# Substitutions in a nanobody against a Chloroflexota nuclear transport factor 2 family protein

The nanobody covers a mostly helical surface on its target, a nuclear transport factor 2 family protein from a Chloroflexota bacterium. Exposed hydrophobic side chains lie among acidic ones there, with a loop and part of a sheet alongside. All structures and binding effects described here are computed, and none is measured.

Target sequence (possibly a single domain): MDEPAVRSQAQAFCDALAAGDVDRAIEDFSPELRRNIGEVLALLPLPANEVAIDSIDHGGTGYNVILRLAGEVDEVMIQTRWKDRDGRPTIVEASHLSKTERAIPDAEADDEAAADGSA

Starting nanobody: QVQLQESGGGLVQAGGSLRLSCAASGSISSIKAMGWYRQAPGKEREFVATINYNGITVYADSVKGRFTISRDNAKNTVYLQMNSLKPEDTAVYYCAVTAPTTVSAGSYKTYWGQGTQVTVSS

Computed backbone of the complex, before any changes:
């Protein structure tokens, strides 16, 4: 599992959340996270107007992917931990990093996540 | 402290319906998610349905189309409408509520109810 594979899967996760397709998003969760899905959903400001990759960093046996989610009344930075499970990048952990209340992103702006191909 | 009170379980014939309720009370400032889990004899507890504070719902594949989760924010109450019940739905159903803790900023904790028995006979 390399960074391009993780970035691709994390982008699909973000796209699913931004489209309101939560069922597709939870396919990226490990079985352990899915058994406690209420805790993970409590972290996410759904419905989200924008969901983007903020950064991807390799560490240990996997990757830390920081996500920025803009909800209706707040913006949340989430750290997700991705590991290889049966050949698929899979979220094994998620936690809050920060929360900014009353941030309402420009809804008509169609900004992509940072397009860093190497790191 | 969060207290959970489940109700609505019971015995029903296959094809029937039940509605579970779970009222949350106590020192709750903001409930972020409420949901239902179930545990059948000899099995691990499994996820059934959850609803977040904005009304976004997620269901286990085994109950999609048959169960509907909803909440009444004014009463801090979550409901599970269970239709087209099958014998394999027989389990103890647990309410779960996820809310911020008072001891750490940005921390959440899940509180569990005592469970209510649902028995579906053929």
């Amino acid at each position: 599992m390399d960074e391009p594979a993780v970035r691709s899967q994390a982008q699909a996760f973000c796209d699913a959340l931004a489209a309101g397709d939560v069922d597709r998003a939870i396919e990226d969760f490990s079985p352990e996270l899915r058994r406690n899905i209420g805790e993970v959903l409590a972290l996410l400001p759904l419905p989200a107007n924008e969901v983007a990759i903020d950064s991807i960093d390799h560490g240990g046996t996997g990757y830390n992917v920081i996500l920025r989610l803009a909800g209706e009344v707040d913006e949340v930075m989430i750290q997700t931990r991705w590991k290889d499970r049966d050949g698929r990048p899979t979220i094994v952990e998620a936690s809050h990093l920060s929360k900014t209340e009353r941030a309402i992103p420009d809804a008509e702006a169609d900004d992509e996540a940072a397009a860093d191909g190497s790191a | 402290q969060v207290q959970l009170q489940e109700s609505g379980g019971g015995l029903v014939q296959a094809g029937g319906s039940l509605r579970l309720s779970c009222a949350a009370s106590g020192s709750i400032s903001s409930i972020k998610a409420m949901g239902w889990y179930r545990q059948a004899p000899g099995k691990e507890r499994e996820f059934v349905a959850t609803i977040n504070y904005n009304g976004i719902t997620v269901y286990a594949d085994s109950v999609k189309g048959r169960f509907t989760i909803s909440r009444d924010n004014a009463k801090n109450t979550v409901y599970l409408q269970m239709n087209s019940l099958k014998p394999e739905d027989t389990a103890v159903y647990y309410c779960a509520v996820t809310a911020p803790t008072t001891v750490s900023a940005g921390s959440y904790k899940t509180y569990w109810g005592q469970g209510t028995q649902v028995t579906v006979s053929s």

Residues are numbered sequentially along each chain, without an antibody numbering scheme. Every substitution is in the nanobody, and each design is compared with its parent, the best design so far.

## N52A and T110K

Combining N52A with T110K is predicted to impair binding severely. In the parent, CDR2 Asn52 hydrogen-bonds to the backbone of target Leu46, and CDR3 Thr110 to target Glu39. Alanine cannot make the first bond, and lysine may be too long to replace the second despite its complementary charge. The variant has no reliable pose, and either change could be responsible.

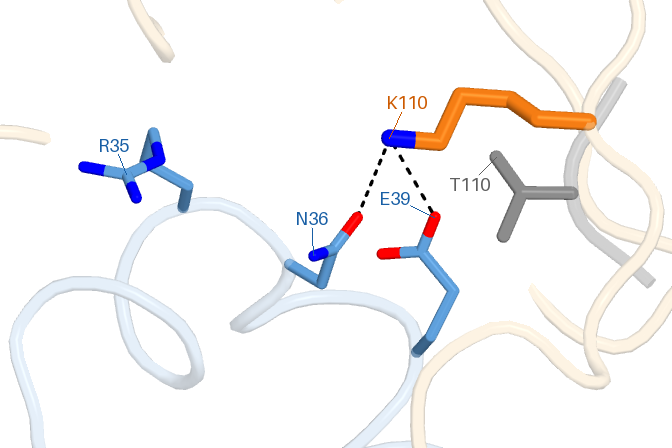
T110K near target Arg35, Asn36 and Glu39, with the old side chain gray, the new one orange and target residues blue. These views use one predicted model apiece and draw its polar contacts as dashes; the text follows the consensus of the predictions, so the two can differ.

## N54I and Y108I

With N54I and Y108I, the modelled interaction gets much weaker. CDR2 Asn54 normally bonds to the target's Leu46 backbone and rests against Pro47, while CDR3 Tyr108 lies on target Leu43 and His96. The isoleucines remove a polar amide and a broad ring, but no dependable placement emerges to show which matters more.

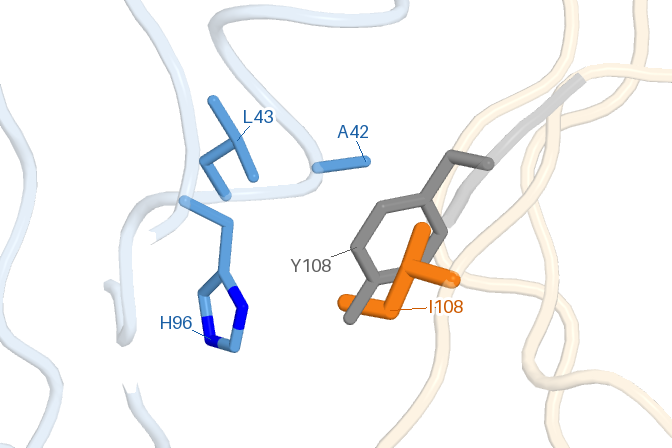
Y108I beside target Ala42, Leu43 and His96.

## T98K and Y108S

The T98K and Y108S design underperforms badly in silico. In the parent, CDR3 Thr98 fits against target Glu39 and Ala42. Lysine may crowd that helix, and serine at 108 offers little to cover target Leu43. Both explanations are inferences, since the variant does not dock convincingly.

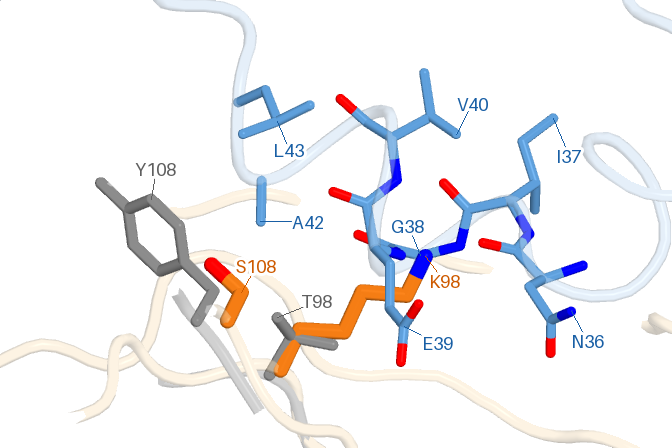
T98K and Y108S laid onto the parent's pose, near target Gly38, Glu39, Ala42 and Leu43.

## Y53F and I56L

Together, Y53F and I56L are predicted to destabilize the complex greatly. CDR2 Tyr53 only grazes target Pro45, Leu46 and Asp74, whereas CDR2 Ile56 sits against Leu46 and Pro47. Losing a hydroxyl and moving a branch point look mild, yet the binding mode becomes uncertain. The parent's contacts do not explain so large an effect.

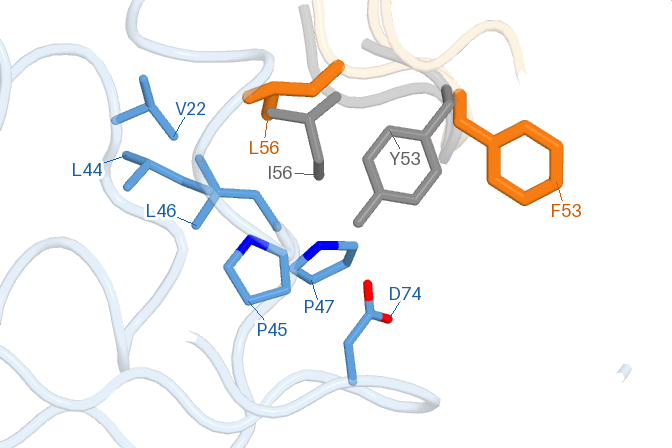
I56L and Y53F near target Pro45, Leu46, Pro47 and Asp74.

## V58A

V58A is predicted to improve binding substantially. In CDR2, Val58 touches target Val22 and Leu41, while alanine keeps only Val22. The pose shifts, bringing framework Tyr37 against target Arg35 and Asn36, and framework Phe47 against target Ile26. The smaller side chain probably lets the framework settle onto the helices. This design becomes the parent.

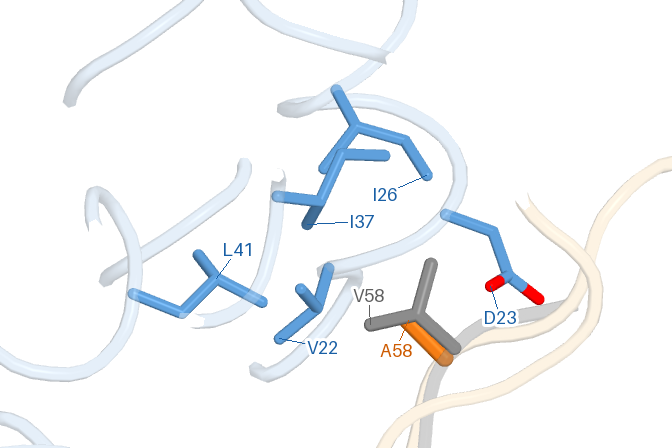
V58A among target Val22, Asp23, Ile26, Ile37 and Leu41.

## K32M

K32M is predicted to be harmful. CDR1 Lys32 lies against target Ala42, close to the like charge of target Lys99. Methionine keeps the Ala42 contact and removes the apparent repulsion, so the contacts leave the loss unexplained. Lysine stays.

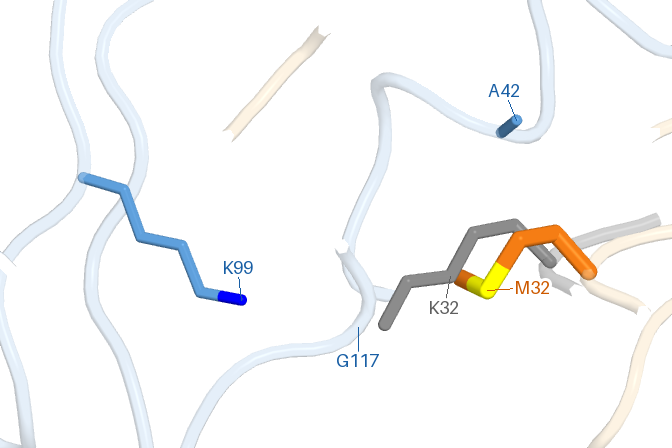
K32M with target Ala42, Lys99 and Gly117.

## I56L and G106Y

Pairing I56L with G106Y makes the modelled interaction far weaker. Leu56 adds target Val22 to its Leu46 and Pro47 contacts. In CDR3, where Gly106 hardly reaches the target, tyrosine lies against His96 and Lys99. Nanobody Ala58 also meets target Asp23. These gains do not account for the decline; leucine's shape may fit poorly, or the loop may need glycine's flexibility.

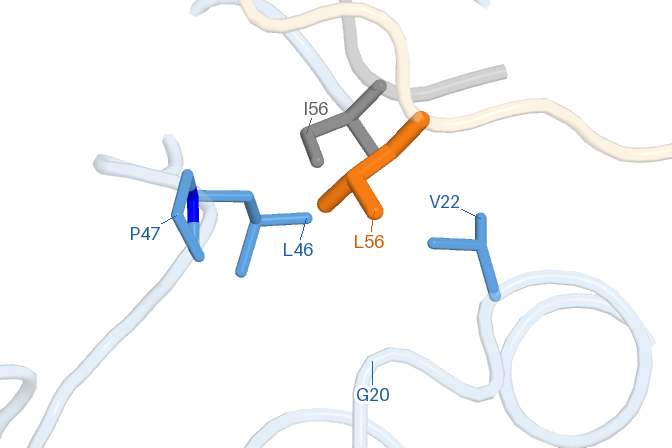
I56L beside target Gly20, Val22, Leu46 and Pro47.

## S30R

S30R is predicted to be harmless, with no clear benefit. CDR1 Ser30 has no consistent target contact, and arginine reaches Ala115 in the target's C-terminal tail. Such a peripheral contact probably contributes little, and the parent keeps serine.

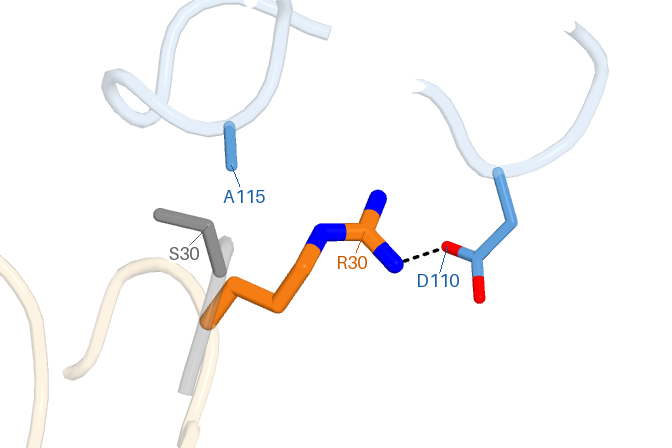
S30R near target Asp110 and Ala115.

## I56K

On its own, I56K is predicted to impair binding sharply. Isoleucine covers the nonpolar side chains of target Leu46 and Pro47, and the lysine variant finds no credible pose. A charge on this hydrophobic patch would likely shed water without gaining a partner.

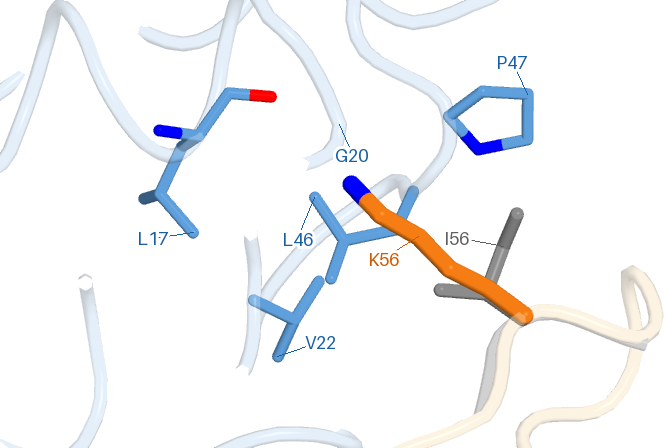
I56K laid onto the parent's pose, near target Val22, Leu46 and Pro47.

## A33V and I56F

The design with A33V and I56F outperforms its parent in silico. In CDR1, Ala33 touches target Gly38, and valine extends to Leu41 and Ala42 as well. Phe56 keeps target Leu46 and Pro47 while adding Gly20 and Val22. Elsewhere, nanobody Ala58 meets target Asp23, and framework Asp61 is no longer near the like charge of target Glu27. Fuller hydrophobic packing is a plausible cause, though neither substitution is tested alone. Both carry forward.

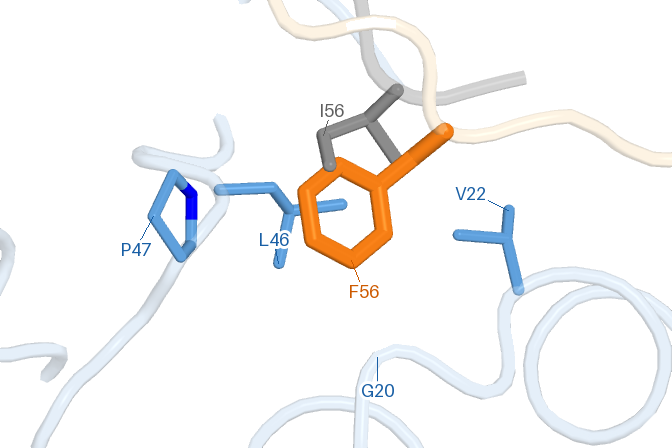
I56F against target Gly20, Val22, Leu46 and Pro47.

## Y59I and T98K

Y59I with T98K is predicted to be very harmful, and the pose is left unresolved. In the parent, CDR2 Tyr59 bonds to target Asp23 through its own backbone, which isoleucine could in principle also do. Thr98 now lies against target Gly38 and Glu39. This second setback with Lys98 suggests limited room by the helix, but lysine has a companion substitution both times.

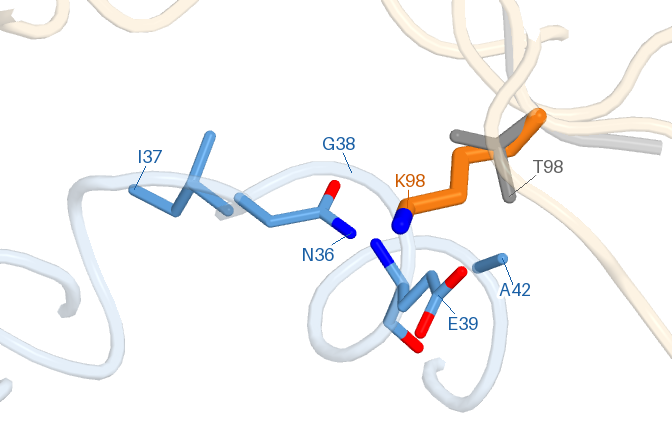
T98K laid onto the parent's pose, near target Gly38, Glu39 and Ala42.

## Y59Q and A105P

Introducing Y59Q and A105P is predicted to destabilize the complex. Gln59 retains the backbone bond to target Asp23, and CDR3 Pro105 only brushes target His96, as alanine does. The contacts offer no explanation, though proline could restrict the loop.

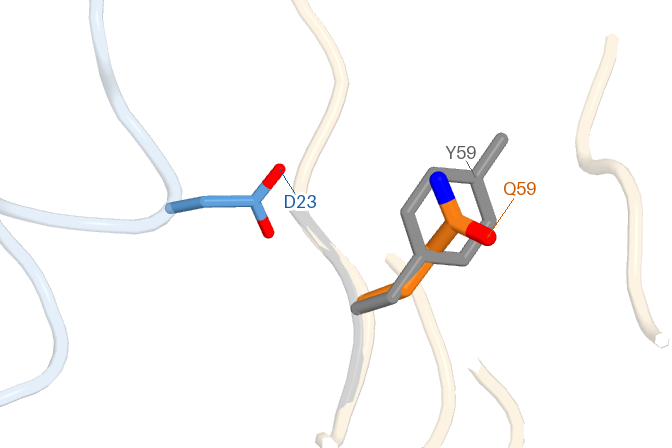
Y59Q beside target Asp23.

## A105S

A105S leaves the modelled interaction essentially unchanged. Where alanine skims target His96, the serine residue makes a hydrogen bond through its backbone. A bond at this edge may merely replace one to water, and the parent is retained.

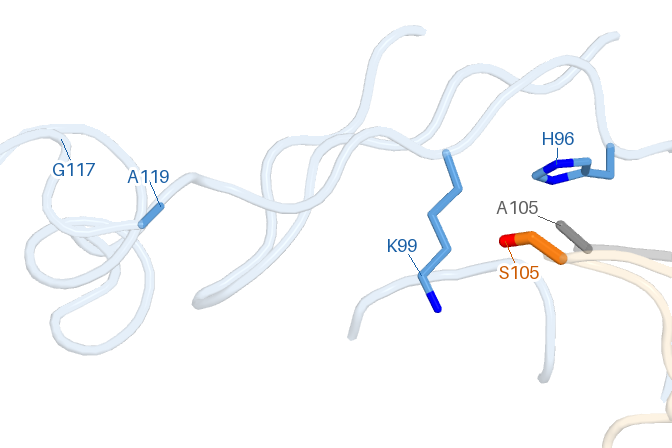
A105S near target His96, Lys99, Gly117 and Ala119.

## F56W and G106T

F56W plus G106T underperforms by a wide margin in silico. Tryptophan meets the same target residues as phenylalanine, while Thr106 loses glycine's faint contact with target Leu43 and His96. Nanobody Asn54 no longer rests on target Pro47, nor framework Lys64 on target Asp23. The larger ring may push its neighbours away, or threonine may distort CDR3.

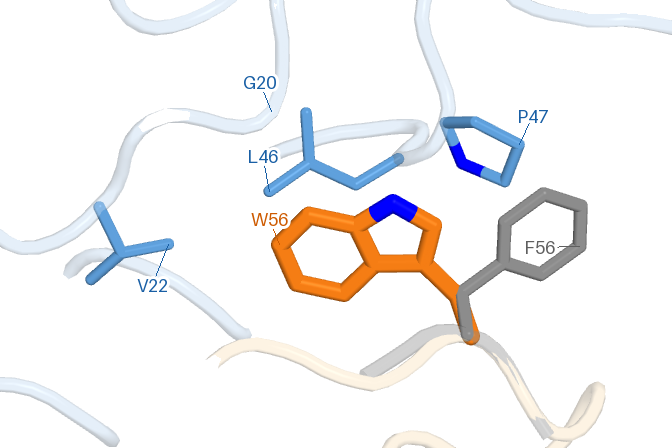
F56W near target Gly20, Val22, Leu46 and Pro47, with the parent laid onto the new pose.

## F56V and Y59N

The combination of F56V and Y59N is predicted to stabilize the complex. Val56 gives up target Gly20 and Val22 but keeps Leu46 and Pro47. Asn59 preserves the backbone bond to target Asp23 and adds a side-chain bond, which the longer glutamine does not make. Framework Tyr37 gains contact with target Ile37, although nanobody Ala58 leaves target Val22 and Asp23, and framework Asp61 again approaches target Glu27. The new hydrogen bond may outweigh the lost packing, but the two substitutions cannot be separated. Both are kept.

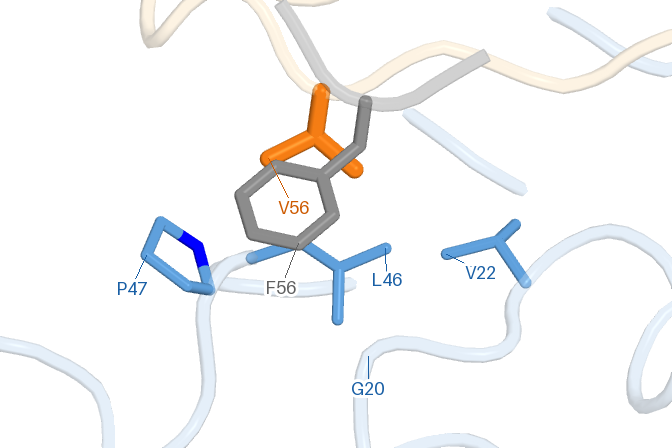
F56V with target Gly20, Val22, Leu46 and Pro47.

## The resulting nanobody

The best design overall carries A33V, I56V, V58A and Y59N relative to the start. It is predicted to bind far better than the starting nanobody, and its interface is modelled with confidence.

Final sequence: QVQLQESGGGLVQAGGSLRLSCAASGSISSIKVMGWYRQAPGKEREFVATINYNGVTANADSVKGRFTISRDNAKNTVYLQMNSLKPEDTAVYYCAVTAPTTVSAGSYKTYWGQGTQVTVSS

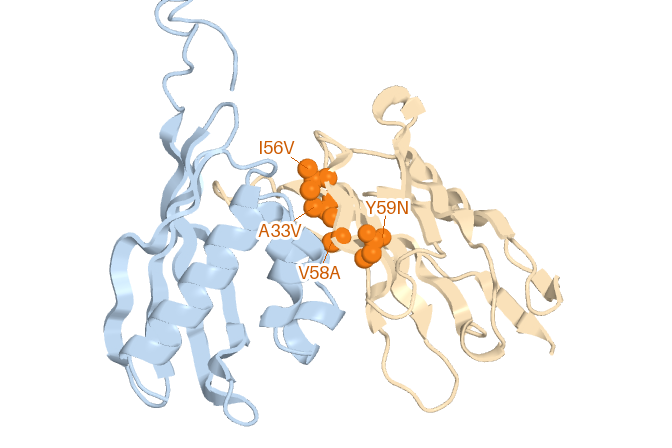
The whole final complex, with the target pale blue, the nanobody pale orange and side chains that differ from the start as orange spheres.

## What this target wants from a binder

The predictions favor a close fit along the target from Arg34 to Leu43. Nanobody Val33, Thr50 and Thr98 supply compact side chains there, while Tyr37, Phe47 and Tyr108 supply aromatic surfaces. Polar contacts secure the fit: nanobody Glu44 forms a salt bridge with target Arg35, and Thr110 bonds to target Asn36 and Glu39. A small residue at nanobody position 58 appears to let the framework seat, and alanine there is the only gain traced to a single substitution.

At target Leu46 and Pro47, the preferred designs keep nanobody Asn52 and Asn54 for bonds to the Leu46 backbone, with a hydrophobic residue at 56. Valine and phenylalanine each appear in improved designs, whereas leucine and tryptophan appear only in poorer ones, always alongside another change. Target Asp23 is served by the short amide of nanobody Asn59 and a salt bridge from Lys64.

The predictions argue most directly against lysine at nanobody position 56 and methionine at 32. More tentatively, they discourage lysine at 98 and replacing Gly106 or Tyr108. Extra contacts at the rim, from position 30 or 105, bring no clear predicted gain.